Engineer: The target is PTS lactose/cellobiose transporter subunit IIA from Coriobacteriales: MTQNEAQAISLEIIANAGDAFSNFYQAIHSAREGNFNEADRLVEEGKKALNEAHNAQTRMLTEEAQGKDVPVGIIVAHSQDHLMSAILFECVAKEFILLYREKFQTAENQVVSKEVTS

The starting design is a 75-residue minibinder: SGFDFDDPEDRRFLRRIVRRALEASPNLEFALKDWLQSVELLALDNGAEDRVPELTAEVDEIYAEVKRRREAAAQ

A model of the two together, with the target as the first chain:
Amino acid sequence: MTQNEAQAISLEIIANAGDAFSNFYQAIHSAREGNFNEADRLVEEGKKALNEAHNAQTRMLTEEAQGKDVPVGIIVAHSQDHLMSAILFECVAKEFILLYREKFQTAENQVVSKEVTS
Amino acid sequence: SGFDFDDPEDRRFLRRIVRRALEASPNLEFALKDWLQSVELLALDNGAEDRVPELTAEVDEIYAEVKRRREAAAQ
């Protein structure tokens, strides 16, 4: 592939991985406020964006597997950093969402228990 | 050859991808800083350090447009 093509794919990866990261970040925020339906929706949007970033990366990997040159520059490396950051952050976001679910469930149980015993 | 900053198709692609990324971001200030760095790295990869001021100005313009639209939508 040409250097232009590798650079364009790298920008696509940066954009889509950034979108995934942003959706996962906002999902944590929604979960902190108790909005778990919104948090789940944002996780699904983030996973879709991450899949698009992976599809873009696969275009480069397919060319390399065919024995073609794939020009590697700083922007290609930068795109891989964004991709790996988004992948890791998905895992982190899911853990925070689980933590907030337990926190809200515990608080809800305490409210219901007080109402029953009053 | 790499990205051609004088090719209208390459410039249109860059503008489109930056705009979509900024429009999607819940943290516009972070996204701005990230894309300013990304266009600088793209220019450096093409030996076009002299184009960095022009490219960063374009990213700033897109940021300002997105910010204005978000503020208008919140009214």

Where does it sit?

Analyst: On a mostly helical surface spanning target Q3 to Q26 and G73 to H82. The binder's opening loop meets target Q3, N4 and Q7, its first helix lies along target A8, L11 and A15, and its second helix reaches target I14, I74, H78 and H82. All structures and effects here come from computational prediction, and real binding may differ.

Engineer: Which binds more tightly, the A24S, F30Y variant or the starting design?

Analyst: The variant is predicted to, so it becomes the current lead. In the binder's first helix, A24 only grazes target D19 and S22, while serine adds a hydroxyl that hydrogen-bonds to D19. Binder F3 also gains packing against target A8 and L11. Position 30 makes no lasting contact either way, which suggests the serine helps, but the substitutions aren't tested separately.

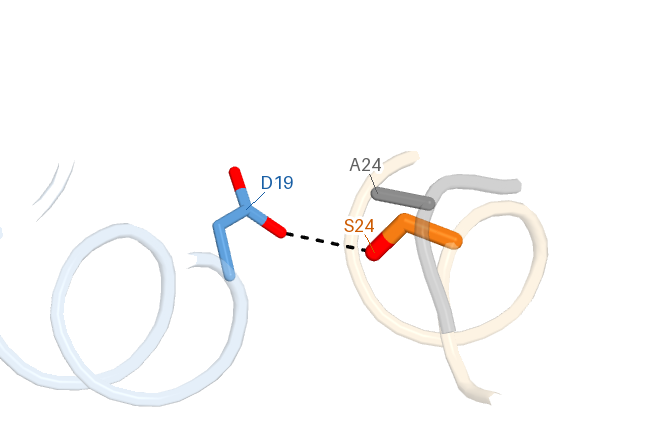
A24S beside target D19, with the old side chain gray, the new one orange and the target blue. Only one of the repeated predictions is pictured each time, with dashes for its possible hydrogen bonds; the text counts only contacts that most of the models share.

Engineer: Which way do D4E, S38E and L42Y together shift affinity?

Analyst: Sharply downward, by prediction. In the lead's second helix, S38 hydrogen-bonds to target H78 and L42 rests against target Q7 and L11, while loop residue D4 has no stable contact. The variant can't be placed reliably on the target. Two larger side chains may crowd the interface.

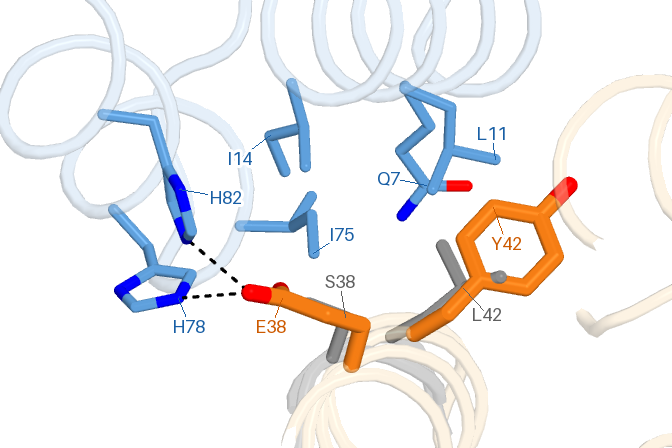
S38E and L42Y among target Q7, L11, I14, I75, H78 and H82.

Engineer: After W35M, is binding more or less avid?

Analyst: Far less avid, as modelled. The second-helix tryptophan covers a hydrophobic patch of target L11, I14 and A15, whereas methionine only brushes I14. Binder F3 also loses target A8 and L11, and binder S38 loses its bond to target H78. The broad ring probably helps seat the surrounding interface.

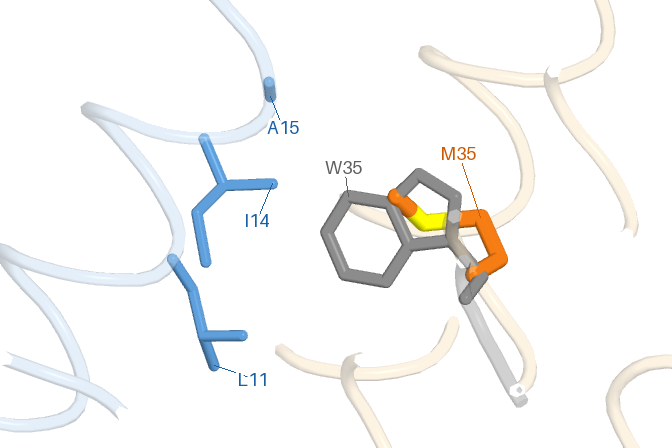
W35M against target L11, I14 and A15.

Engineer: Would G2R hurt the binder's grip?

Analyst: Yes, it's expected to weaken binding greatly. This loop glycine hydrogen-bonds to target Q3 through its backbone. Arginine both bonds to and packs against Q3, and binder D45 gains a bond to target Q7, though binder F3 loses target A8. Those contacts don't explain so large a drop. Perhaps the loop needs glycine's backbone freedom.

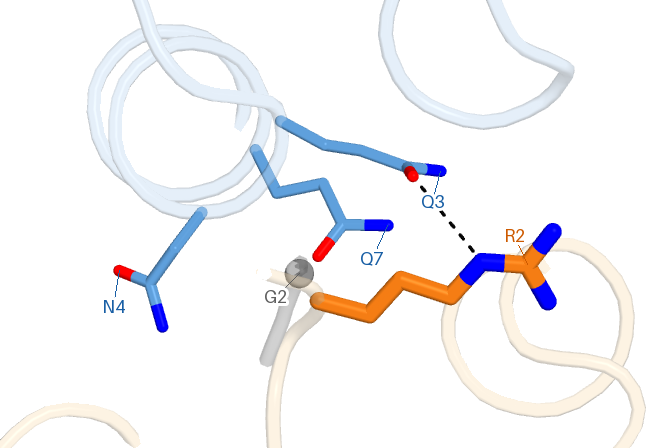
G2R near target Q3, N4 and Q7.

Engineer: I'm worried Q37E might wreck binding. Should I be?

Analyst: No, predicted binding stays about the same. Glutamine and glutamate both just skim target H78 from the second helix, so the added charge probably has little to act on. Binder F3 loses its packing with target A8, and the current lead stays.

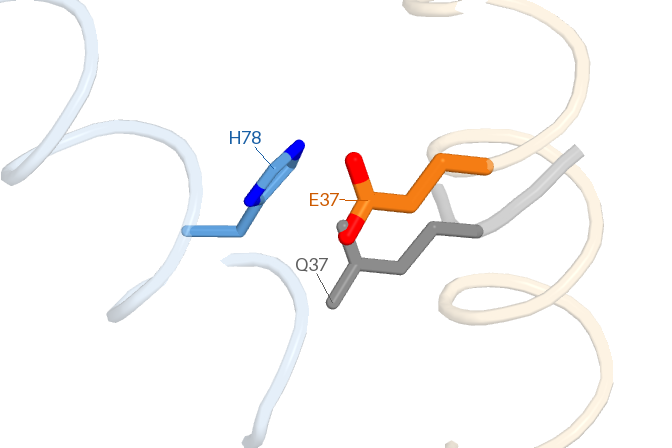
Q37E beside target H78.

Engineer: How should W35M with L44I rank against the current lead?

Analyst: Below it in predicted binding. Methionine again gives up most of the hydrophobic patch, with the same losses at binder F3 and S38. Further along the second helix, L44 has no regular partner, while isoleucine lightly touches target I74. The drop is smaller than with W35M alone, so L44I may offset some of it.

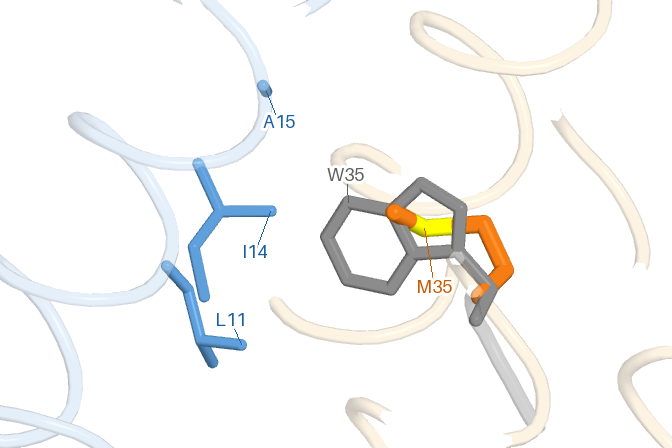
W35M with target L11, I14 and A15.

Engineer: Compare Q37E plus D45E with the current lead. Which binds more tightly?

Analyst: Neither, as they're predicted to be about equivalent. Binder D45, in the second helix, hydrogen-bonds to the backbone of target I74 and I75. The longer glutamate keeps those bonds and adds one to target Q7, but stops packing against I74. Binder E37 slips away from target H78, binder F13 gains target E12, and binder F3 loses target A8. The trades may cancel, and the lead is unchanged.

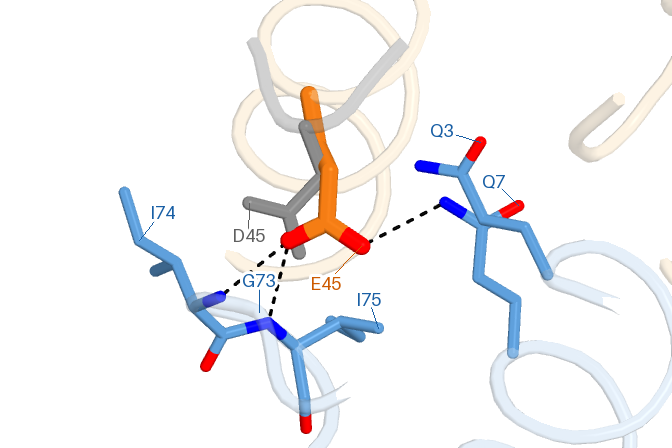
D45E among target Q3, Q7, G73, I74 and I75.

Engineer: In which direction do D10E, W35I and D45N move affinity?

Analyst: Steeply downward in the prediction, with no dependable binding position. In the lead, first-helix D10 bonds to target N4, W35 covers the hydrophobic patch, and D45 holds the target backbone. Losing the ring is a plausible cause given W35M, but lengthening one acid and neutralizing the other could also matter.

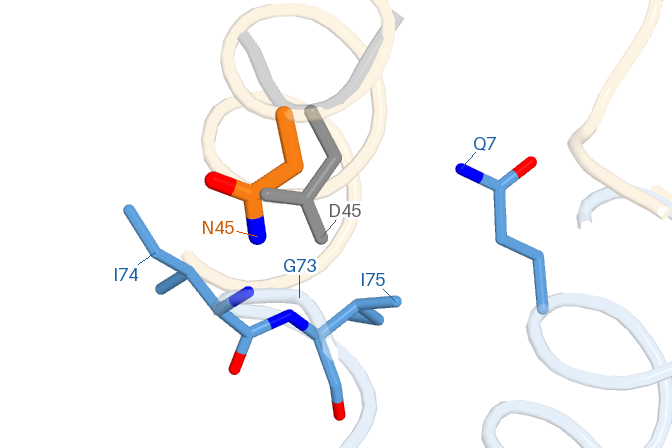
D45N, with the variant laid onto the earlier design's pose, near target Q7, G73, I74 and I75.

Engineer: Does P26G make the binder hold on more or less avidly?

Analyst: More avidly, the prediction suggests, and this variant becomes the current lead. In the loop between the binder's first two helices, proline leans against target S22. Glycine makes a backbone hydrogen bond to it instead. It has the amide hydrogen and flexibility that proline lacks, and either could suit this polar edge of the site.

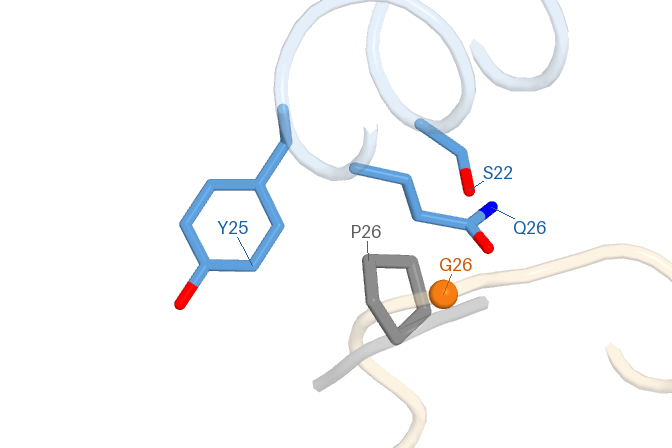
P26G near target S22, Y25 and Q26.

Engineer: Would L42A loosen the grip?

Analyst: Yes, computed binding is much weaker. The second-helix leucine packs against target Q7, and with alanine no trustworthy arrangement of the complex emerges. That contact looks modest for such a loss, but leucine may fill space that a methyl group leaves empty.

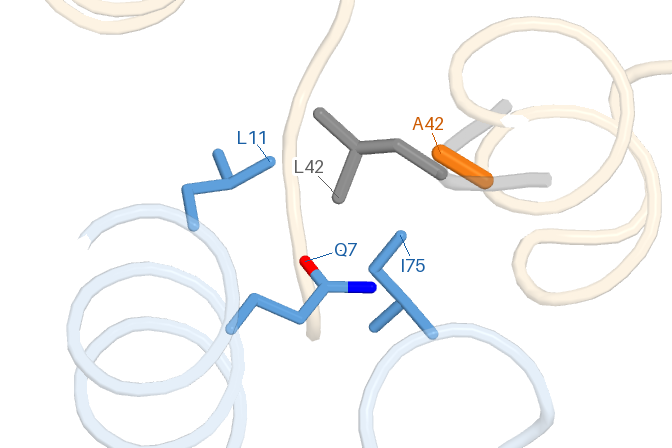
L42A beside target Q7, L11 and I75.

Engineer: Should I worry about combining D7R, Q37E and D45E?

Analyst: No, they're predicted to enhance binding, and all three enter the current lead. Binder E45 keeps its bonds to the target I74 and I75 backbone, exchanging one to target Q3 for one to Q7. Binder F3 gains packing with target N4, and binder L42 with target I75. Binder position 37 still skims target H78, while loop position 7 goes from no stable contact to grazing target N4. Q37E with D45E is neutral earlier, which points toward D7R, but the binder now also carries G26, so the credit is uncertain.

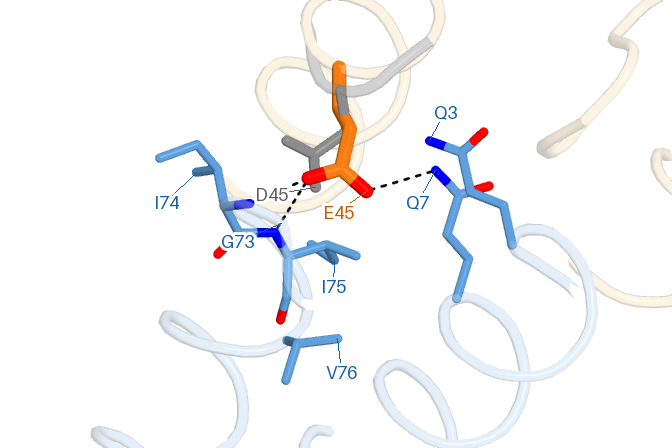
D45E among target Q3, Q7, G73, I74, I75 and V76.

Engineer: Where does the F3P, A21S, G26A variant rank?

Analyst: Far below the current lead in modelled binding. Binder F3 lies across target N4, Q7, A8 and L11, with a backbone bond to Q7. Proline keeps only the Q7 packing, and binder S1, G2 and D10 lose their hydrogen bonds. Binder A26 trades the bond to target S22 for packing against S22 and Q26. Gains include first-helix S21 settling onto target A15 and binder S25 bonding to target S22. Disruption of the opening loop probably outweighs them, though F3P isn't isolated.

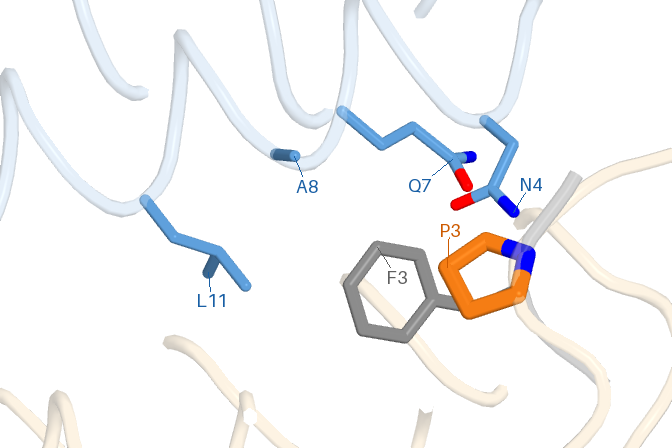
F3P against target N4, Q7, A8 and L11.

Engineer: Which is tighter, the G2N, R20N, S24H variant or the current lead?

Analyst: The lead, by a wide predicted margin. In its first helix, R20 hydrogen-bonds to target N16 and forms a salt bridge with target D19, which binder S24 also bonds to. Short, neutral asparagine loses both arginine contacts, and histidine merely brushes target D19 and S22. Binder N2 loses the bond to target Q3, and binder L42 comes off target I75. Any of these losses could contribute.

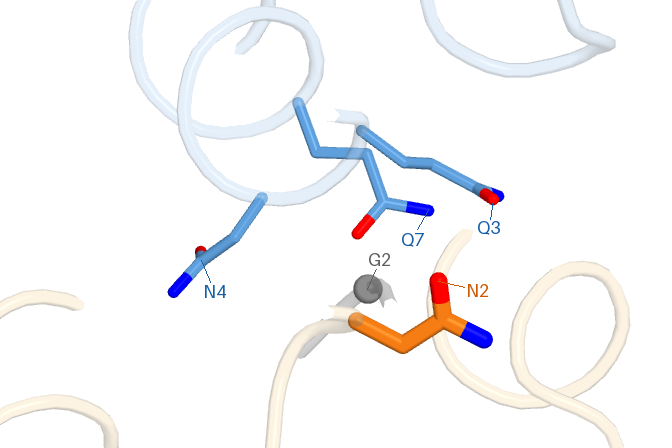
G2N near target Q3, N4 and Q7.

Engineer: Which way does G26P shift affinity?

Analyst: Downward, according to the prediction. Proline packs against target S22 and Y25 but gives up glycine's backbone bond to S22. This mirrors P26G and suggests that the bond or the flexibility is worth more here than the packing.

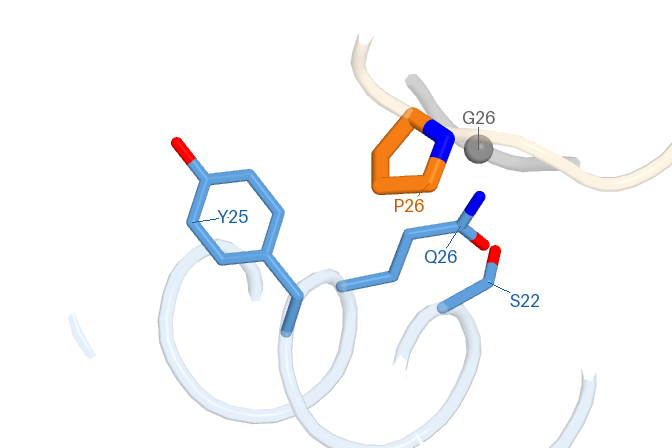
G26P near target S22, Y25 and Q26.

Engineer: After I17Y and A21V, is binding more or less avid?

Analyst: Much less avid, as computed. In the first helix, tyrosine meets target L11, E12 and A15 just as isoleucine does. Valine packs against target A15 and G18, where alanine only skims A15 and D19. Binder L14 and S24 gain contacts too, so the contacts don't account for the drop. The extra bulk may strain the fit between helices.

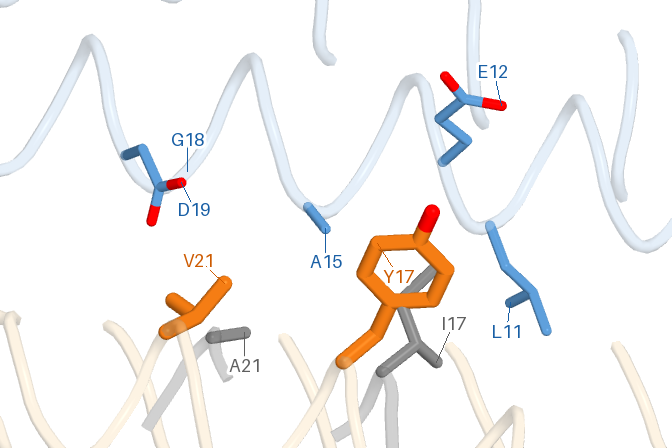
I17Y and A21V along target L11, E12, A15, G18 and D19.

Engineer: Would R20Q, L42H and N46M hurt the grip?

Analyst: Yes, they're expected to weaken it severely, and the variant has no reliable placement. Glutamine lacks the charge that pairs binder R20 with target D19. In the second helix, histidine puts a polar ring where L42 meets target Q7 and I75, and methionine is poorly suited to replace the bond from binder N46 to target Q7. Their effects can't be separated.

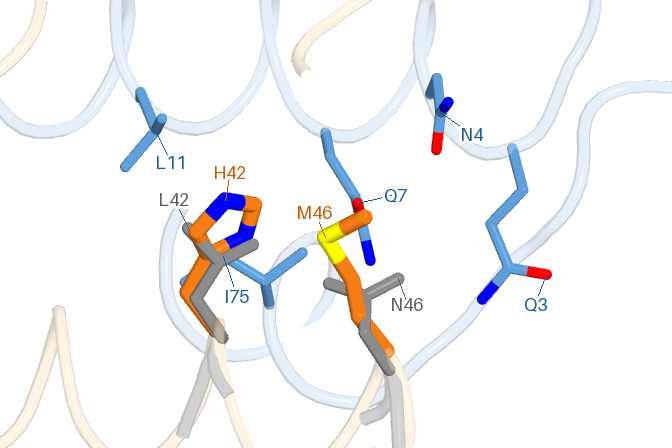
L42H and N46M among target Q3, N4, Q7, L11 and I75.

Engineer: Which design is best overall?

Analyst: The one carrying D7R, A24S, P26G, F30Y, Q37E and D45E. Its interface is modelled with confidence, and it's predicted to bind far better than the start: SGFDFDRPEDRRFLRRIVRRALESSGNLEYALKDWLESVELLALENGAEDRVPELTAEVDEIYAEVKRRREAAAQ

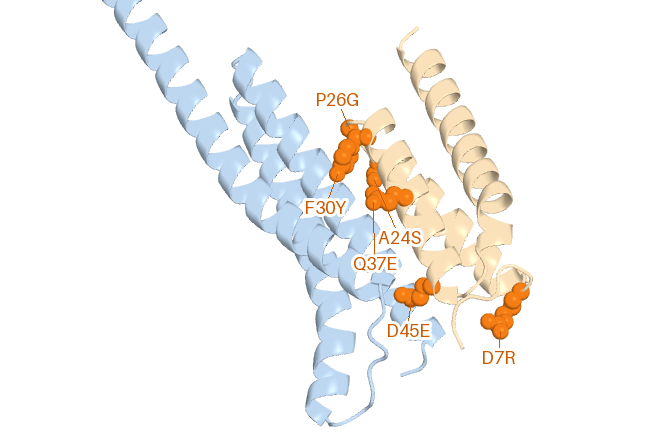
The final complex, with the target pale blue, the binder pale orange and side chains that differ from the start as orange spheres.

Engineer: So what does this target want from a binder?

Analyst: The predictions favor a hydrophobic center with polar contacts around it. Single substitutions support the binder's large aromatic W35 over target L11, I14 and A15, its leucine at 42, and its glycines at 2 and 26, which bond through the backbone.

Combined variants give weaker support to the binder's aromatic F3, compact I17 and A21, and positive R20 with small, polar S24 facing target D19. Either acid at binder 45 can hold the target I74 and I75 backbone, and binder 37 tolerates glutamine or glutamate.

The predictions argue against shrinking binder W35 or L42, replacing those loop glycines, or enlarging binder positions 17 and 21 together, even when that adds contacts.